# Tuning a minibinder against Myroides thioredoxin 1

The target is thioredoxin 1 from Myroides, or possibly one domain of it.

Target sequence: MTVEELNSLKKPVLLQFYADWCGPCRILKDTMVKLEPEILNLNVEVEKVNIDLNRELVEEFFIRSVPTLVLLNAEGDIIWREGGLPSPQKILREVLQGI

Starting minibinder, 94 residues: SRARREFARAMREYAKELQRELARLFPGIPRVRFFKVDDNVYEVQYIFIRIEGGERVEYSASFKKRVGDDMDRAAREMRALMRERFDEFVRMVQ

This is the structural model for those sequences.
Amino acid sequence: MTVEELNSLKKPVLLQFYADWCGPCRILKDTMVKLEPEILNLNVEVEKVNIDLNRELVEEFFIRSVPTLVLLNAEGDIIWREGGLPSPQKILREVLQGI
Amino acid sequence: SRARREFARAMREYAKELQRELARLFPGIPRVRFFKVDDNVYEVQYIFIRIEGGERVEYSASFKKRVGDDMDRAAREMRALMRERFDEFVRMVQ
């Protein structure tokens, strides 16, 4: 996915930055699999970004560590960003507050 | 809350104003971003990238600030701090 493609969505997006070599990323992946249906039901896209395969998005968002979650509004602004492993409840709260 | 969403929107717009100012001051790629990082805690990020002697050079600075419940006061204080730290960042880029 390119920055242009991302901006063309015109809807909120939750970006999940990860790497295959990243142990904690598996924990976040499991959490997100459970949350994704509810997030999609809120009309928020979920995009999983492998940092080794997508330099463009890594550079655009200045990703320095994984895992990292970035919530964008429909205009493409970052409204919430957090590294590490936020709780499922915190993720849903930030998504709800951001829409 | 509605007041908090309005606060955050206003600060994001101010960050965009500062980004445009940075773009006018120096040739390169500026980013000034305002976003939530925790309950009542926001981060402001200043980034500027340019080519110096054939190499990409990145300048960056950031700060985090906890805000209270008085959104008018929070906005005044945050805007003032964003300006102060922006001016420091500009001096670092020079």
């Amino acid at each position: 996915m390119t920055v242009e493609e991302l901006n063309s969505l015109k809807k909120p997006v939750l970006l999940q930055f990860y790497a295959d070599w990243c142990g904690p990323c598996r924990i976040l992946k499991d959490t997100m699999v459970k949350l994704e249906p509810e997030i999609l039901n809120l009309n928020v896209e979920v995009e999983k970004v492998n940092i080794d395969l997508n330099r463009e998005l890594v550079e655009e968002f200045f990703i320095r560590s994984v895992p990292t979650l970035v919530l964008l509004n429909a205009e493409g602004d970052i409204i919430w960003r957090e590294g590490g492993l936020p709780s499922p409840q915190k993720i849903l709260r930030e998504v709800l507050q951001g829409i | 809350s509605r007041a908090r969403r309005e606060f955050a929107r206003a600060m994001r717009e101010y960050a965009k104003e500062l980004q445009r100012e940075l773009a006018r001051l120096f040739p390169g790629i500026p980013r000034v971003r305002f976003f939530k990082v925790d309950d009542n805690v926001y981060e402001v990020q200043y980034i500027f990238i340019r080519i110096e002697g054939g190499e990409r050079v990145e300048y960056s600075a950031s700060f985090k600030k906890r805000v209270g419940d008085d959104m008018d006061r929070a906005a005044r204080e945050m805007r003032a701090l964003m300006r102060e730290r922006f001016d420091e960042f500009v001096r670092m880029v020079q």

All structures and outcomes here are computed, so they are predictions that no measurement has verified.

## The third strand and the target's Arg64

Round 1 makes the replacement E58A in the starting design, which serves as the reference until a variant improves on it. The binder's Glu58, on its third strand, forms a salt bridge with Arg64 in a target loop. The predicted classification is strongly affinity-reducing. Ala58 holds no steady contact, and losing the charge pair with nothing in exchange is the likely cost.

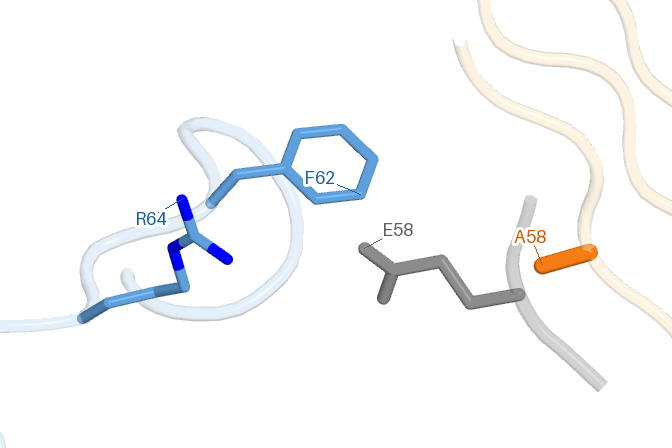
E58A near the target's Phe62 and Arg64, with the old side chain gray, the new one orange and target residues blue. In every panel, a dashed line is a polar contact in that particular model; some don't hold up in repeat predictions, and the text doesn't count them.

Round 2 tries E58D at the same glutamate, the partner of the target's Arg64. In the model, the replacement appears to be neutral, and the reference stays. Asp58, one carbon shorter, also loses the bridge, but the binder's Arg56 gains one with the target's Glu59. That new pair may compensate, which suggests that the Arg64 bridge can be spared when something takes its place.

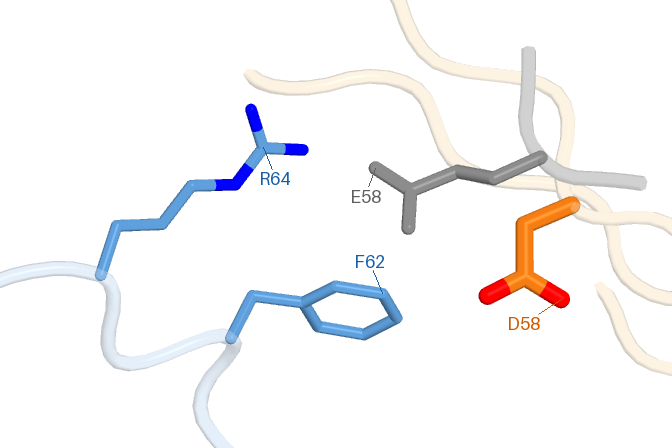
E58D with the target's Phe62 and Arg64.

## The first strand and first helix

Round 3 tests R33Y on the binder's first strand. Arg33 forms a salt bridge with the target's Glu60, hydrogen-bonds to that residue's backbone and rests against the target's Ile78. The predicted interface after R33Y is plausibly less stable. Tyr33 keeps the hydrogen bond and the Ile78 contact and adds packing on the target's Phe62, but it cannot form a salt bridge. Beside Glu60, a positive charge seems worth more than an aromatic ring.

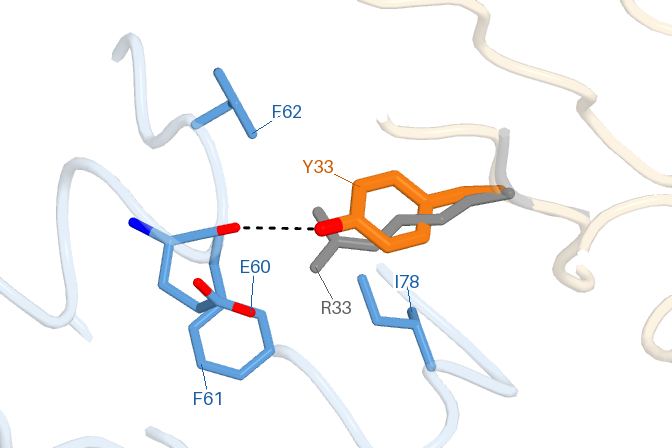
R33Y among the target's Glu60, Phe61, Phe62 and Ile78.

Round 4 combines K36P, D38A and D39M. The binder's Lys36 makes backbone-to-backbone hydrogen bonds with the target's strand residues Ile79 and Arg81, while its side chain lies against Glu94, forms a salt bridge with it and hydrogen-bonds to Gln97. The binder's Asp38 and Asp39 pair with the target's Lys90 and Arg93, respectively. The variant is predicted to bind far less tightly than the reference, and the model cannot place it with confidence. Proline has no backbone NH for strand pairing, and three salt bridges lose their binder partners at once, so the blame cannot be assigned to one replacement.

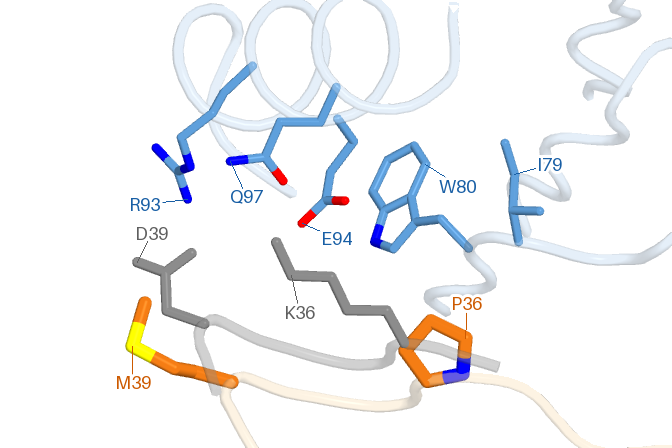
K36P and D39M with the target's Ile79, Trp80, Arg93, Glu94 and Gln97.

Round 5 makes R12N in the binder's first helix, where Arg12 lies against the target's Asp77 and Ile79 and forms a salt bridge with Asp77. The replacement is computed to be affinity-reducing. Asn12 still touches Asp77 and hydrogen-bonds to it, but no longer reaches Ile79. A short, neutral amide probably cannot match the charge and length of arginine here.

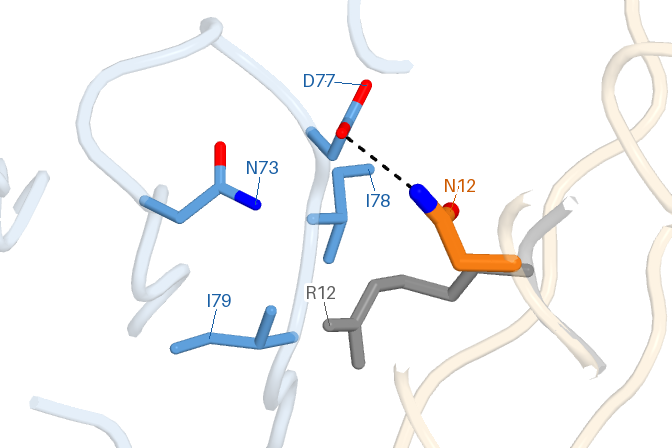
R12N near the target's Asn73, Asp77, Ile78 and Ile79.

Round 6 tests R5E in the same helix, at an arginine that only grazes the target's Gln97. The replacement appears to be neutral for predicted binding. Glu5 makes the same marginal contact, so the position is probably too peripheral for a charge reversal to matter.

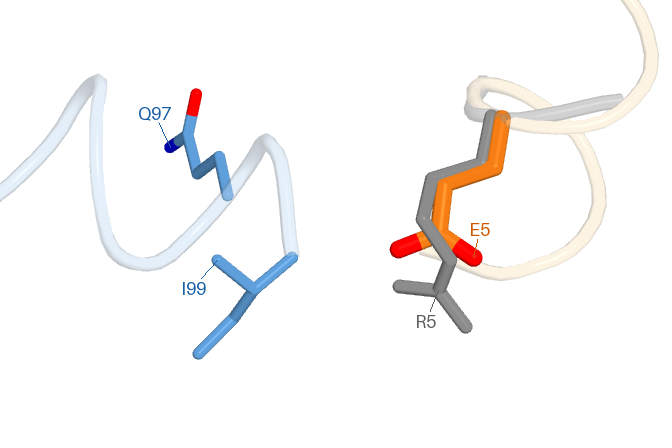
R5E with the target's Gln97 and Ile99.

Round 7 tries D39N in the loop after the binder's first strand. Asp39 forms a salt bridge with the target's Arg93 but also sits close to the like charge of its Glu94. The modelled interface is plausibly as stable as before. Asn39 has no lasting contact with the target. Removing the charge gives up an attraction and a repulsion together, and the two may roughly cancel.

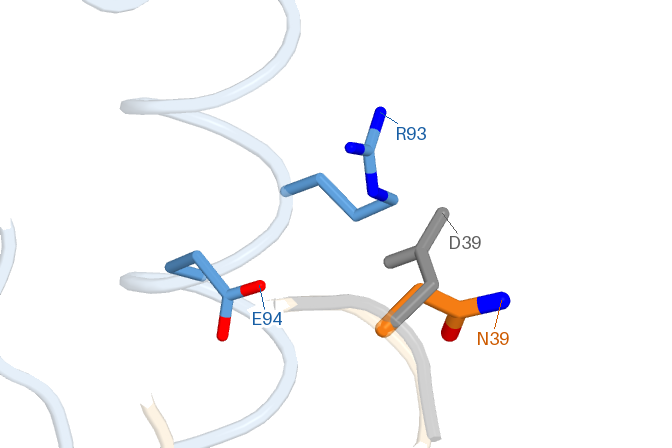
D39N beside the target's Arg93 and Glu94.

Round 8 combines R33K, V37D and E58W. The binder's Arg33 engages the target's Glu60 and Ile78, Val37 brushes the target's Trp80, Arg81 and Glu82, and Glu58 pairs with the target's Arg64. This variant is expected to bind much less tightly than the reference. No reliable binding arrangement emerges. Tryptophan cannot supply the charge pair at position 58, and aspartate is a poor strand former that would sit near the target's Glu82. Either could contribute, and the effect of lysine at 33 cannot be separated from them.

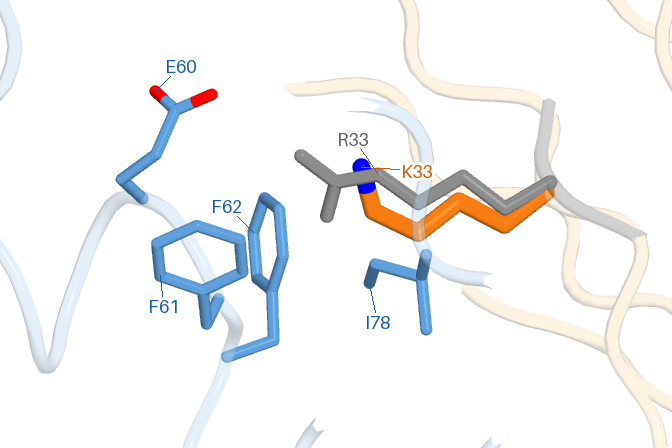
R33K overlaid on the reference's pose, with the target's Glu60, Phe61, Phe62 and Ile78.

Round 9 changes three consecutive residues of the first strand with F35N, K36I and V37E. The binder's Phe35 packs against the target's Ile78, Ile79 and Arg81, Lys36 pairs with the target strand and reaches Glu94 and Gln97, and Val37 makes only light contact. The set is predicted to be strongly affinity-reducing, and the binder's position on the target becomes uncertain. Losing an aromatic surface and a positive charge while adding an acid may all play a part.

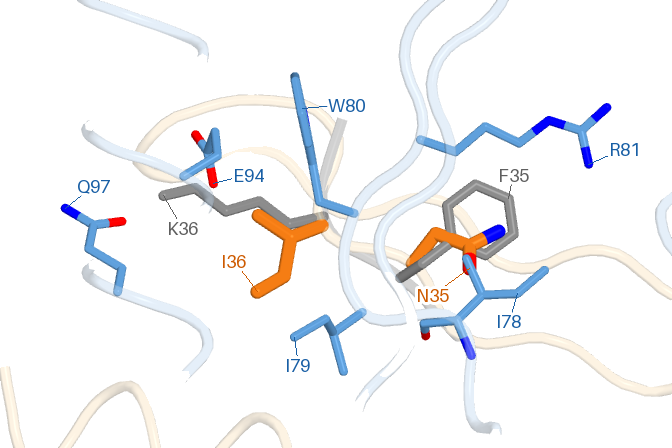
K36I and F35N overlaid on the reference's pose, with the target's Ile78, Ile79, Trp80, Arg81, Glu94 and Gln97.

## The target's Phe62 and the paired strands

Round 10 makes I47L on the binder's second strand, where Ile47 rests on the target's Phe62. According to the model, this appears to be neutral. Leu47 covers the same ring, suggesting that the contact calls for a nonpolar side chain without demanding an exact shape.

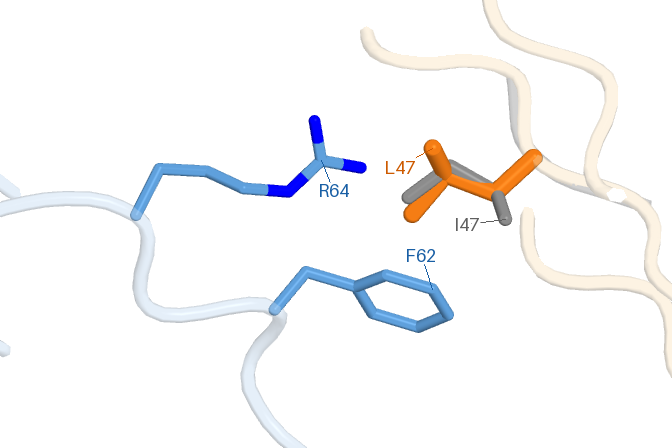
I47L with the target's Phe62 and Arg64.

Round 11 tests K36S. The binder's Lys36 contributes both backbone bonds to the target's Ile79 and Arg81 and side-chain contacts with its Glu94 and Gln97. The predicted interface is plausibly far less stable. Ser36 preserves the backbone pairing and touches the target's Trp80, but the contacts with Glu94 and Gln97 disappear. Strand pairing alone therefore seems insufficient, and the long, positive side chain that reaches the target's helix probably matters a great deal.

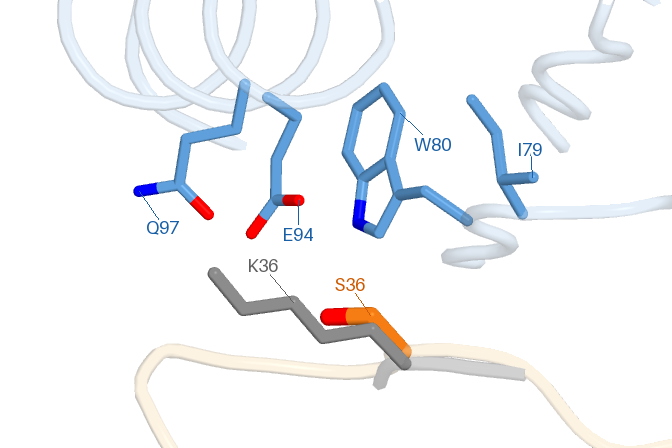
K36S with the target's Ile79, Trp80, Glu94 and Gln97.

Round 12 tries V37T at the binder valine that skims the target's Trp80, Arg81 and Glu82. The variant is predicted to bind more tightly than the reference and takes its place, so Thr37 is carried forward. Threonine touches the same residues just as lightly, and the contacts do not explain the gain. One possibility is that it keeps valine's strand-favoring branched shape while offering a hydroxyl to polar surroundings.

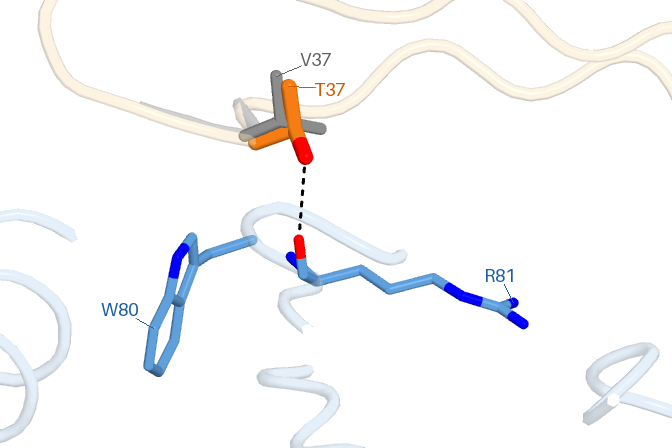
V37T next to the target's Trp80 and Arg81.

Round 13 makes E55K on the binder's third strand, where Glu55 has no steady contact with the target. The computed classification is affinity-neutral, and the replacement is not kept. Lys55 also stays clear of the target, which probably explains the indifference to charge.

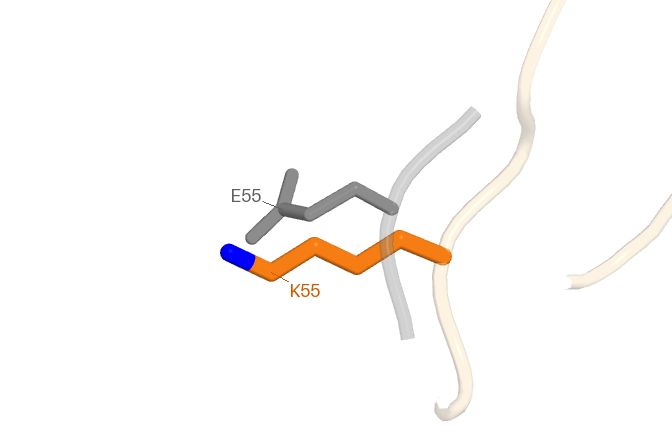
E55K, with no target residue close enough to draw.

Round 14 combines R12K, R31Y and F35V. The binder's Arg12 engages the target's Asp77 and Ile79. Arg31 forms a salt bridge with the target's Glu60 and, in this reference, lies against its Phe62, while Phe35 covers the target's Ile78, Ile79 and Arg81. In the prediction, the combination appears to compromise binding severely, and no dependable pose is found. The missing charge at 31 and the smaller side chain at 35 are plausible causes, though none of the three replacements is isolated.

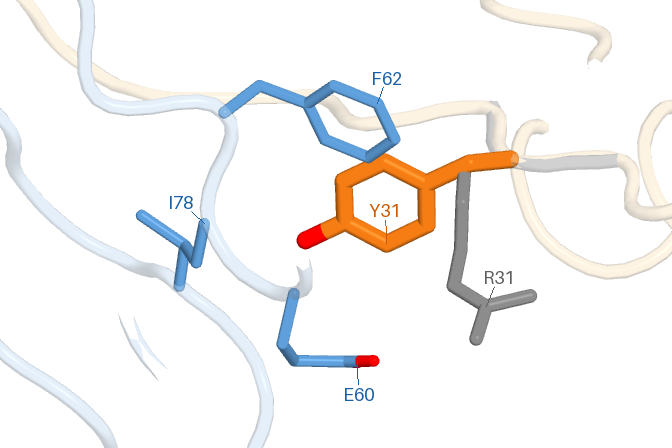
R31Y overlaid on the reference's pose, with the target's Glu60, Phe62 and Ile78.

Round 15 returns to E58A, now with Thr37 present. Here the binder's Glu58 touches the target's Phe62 as well as pairing with its Arg64. The modelled interface is plausibly much less stable. Ala58 makes no steady contact and the binder shifts on the target: its Arg12 loses both packing and the salt bridge with the target's Asp77, and its Lys36 loses a contact with the target's Trp80. Position 58 may thus help hold the whole binder in place.

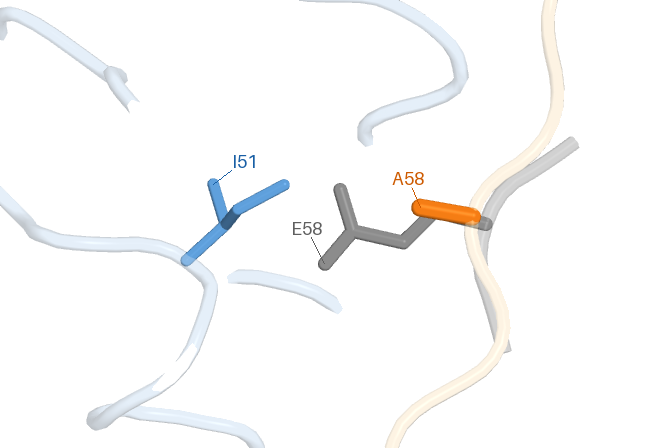
E58A, with the reference binder overlaid on the variant's pose and the target's Ile51 drawn.

Round 16 tests F35W at the binder phenylalanine that sits against the target's Ile78, Ile79 and Arg81. The variant is expected to bind more tightly than the reference. It becomes the new reference, carrying Trp35 and Thr37. Trp35 packs against Ile78 and Arg81 but no longer against Ile79, so it gains no new partners. Its broader ring may cover the isoleucine and the flat end of the arginine more effectively.

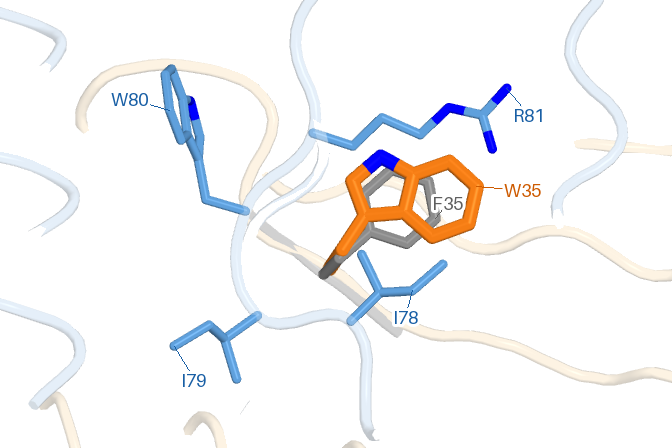
F35W with the target's Ile78, Ile79, Trp80 and Arg81.

## The second helix and the second and third strands

Round 17 makes E84Q in the binder's second helix, at a glutamate with no lasting target contact. The predicted classification is affinity-neutral, and the reference stays. Gln84 does not engage the target either. Elsewhere the binder's Arg31 loses its contact with the target's Phe62, apparently at little cost.

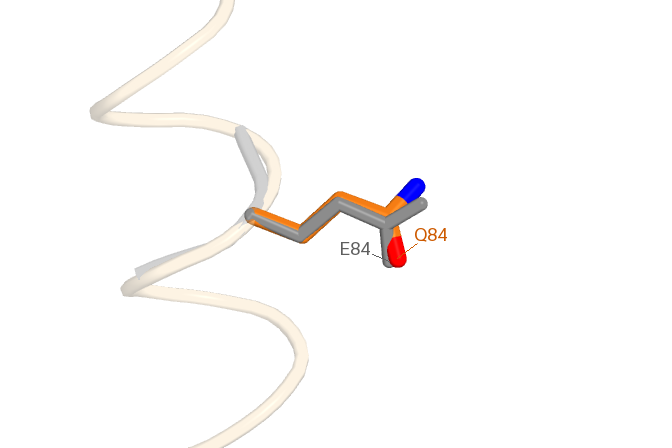
E84Q, with no target residue near enough to show.

Round 18 repeats E55K, now alongside Trp35, with the binder's Glu55 still lacking a steady partner on the target. The replacement appears to be neutral in the model and is not kept. Lys55 again forms no persistent contact, consistent with a position outside the interface.

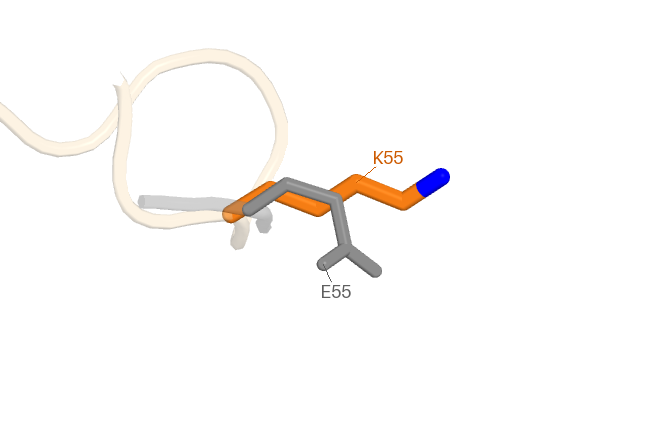
E55K, with no target residue within drawing range.

Round 19 combines I47V, I49R and E55K. The binder's Ile47 and Ile49, both on the second strand, rest on the target's Phe62, while Glu55 has no steady contact. The predicted interface is plausibly more stable, and all three replacements enter the reference. Val47 still packs against Phe62, Arg49 trades that ring for a hydrogen bond to the backbone of the target's Glu59, and Lys55 remains unengaged. The binder's Gln45 and Glu58 gain contact with Phe62 as Arg31 loses it, and its Arg56 forms a salt bridge with Glu59. Since E55K alone was neutral twice, the gain probably comes from position 47, position 49 or both, perhaps by engaging Glu59 while keeping Phe62 covered.

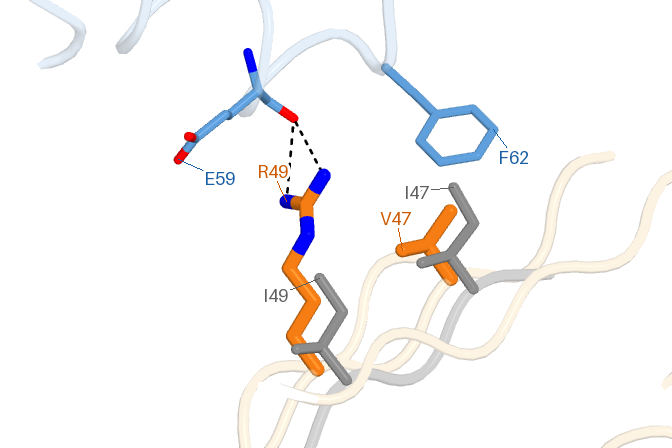
I49R and I47V with the target's Glu59 and Phe62.

## The whole interface

The best design overall is the round 19 variant, with F35W, V37T, I47V, I49R and E55K. It is predicted to bind far better than the starting design, and its interface is modelled with confidence. In this model the binder's Thr37 hydrogen-bonds to the backbone of the target's Arg81, a possible clue to the earlier benefit of V37T.

Final sequence: SRARREFARAMREYAKELQRELARLFPGIPRVRFWKTDDNVYEVQYVFRRIEGGKRVEYSASFKKRVGDDMDRAAREMRALMRERFDEFVRMVQ

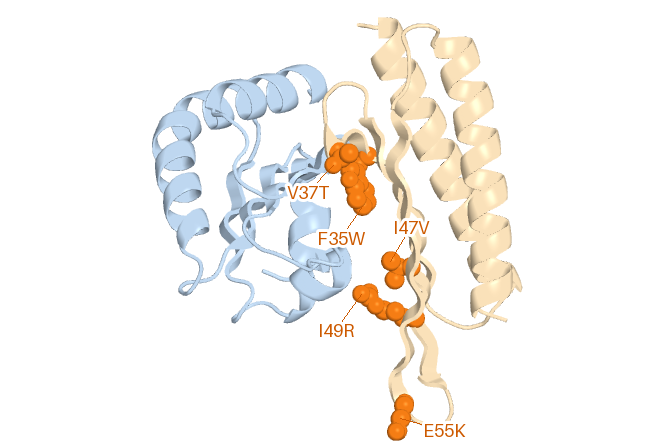
The final complex, with the target pale blue, the binder pale orange and the side chains that differ from the start as orange spheres.

The predictions favor a binder strand that pairs with the target's backbone at Ile79 and Arg81. On that strand they favor a large aromatic residue at 35, with tryptophan ahead of phenylalanine, lysine at 36 to reach the target's Glu94 and Gln97, and threonine at 37. They also favor long, positive side chains facing the target's acids, with binder Arg12 at Asp77 and Arg33 at Glu60. The binder's Lys16, Arg31 and Asp38 add salt bridges that were never tested singly.

Around the target's Phe62, the models accept isoleucine, leucine or, together with Arg49, valine at binder position 47, and the best design engages the target's Glu59 through Arg49 and Arg56. Position 58 does best with an acid, either glutamate paired with the target's Arg64 or aspartate, which came with a new bridge nearby. Binder positions 5, 39, 55 and 84 tolerate the charge changes tried. The predictions argue against alanine at 58, short or uncharged substitutes at 12, 33 and 36, and combined replacements that strip several charged or aromatic contacts at once.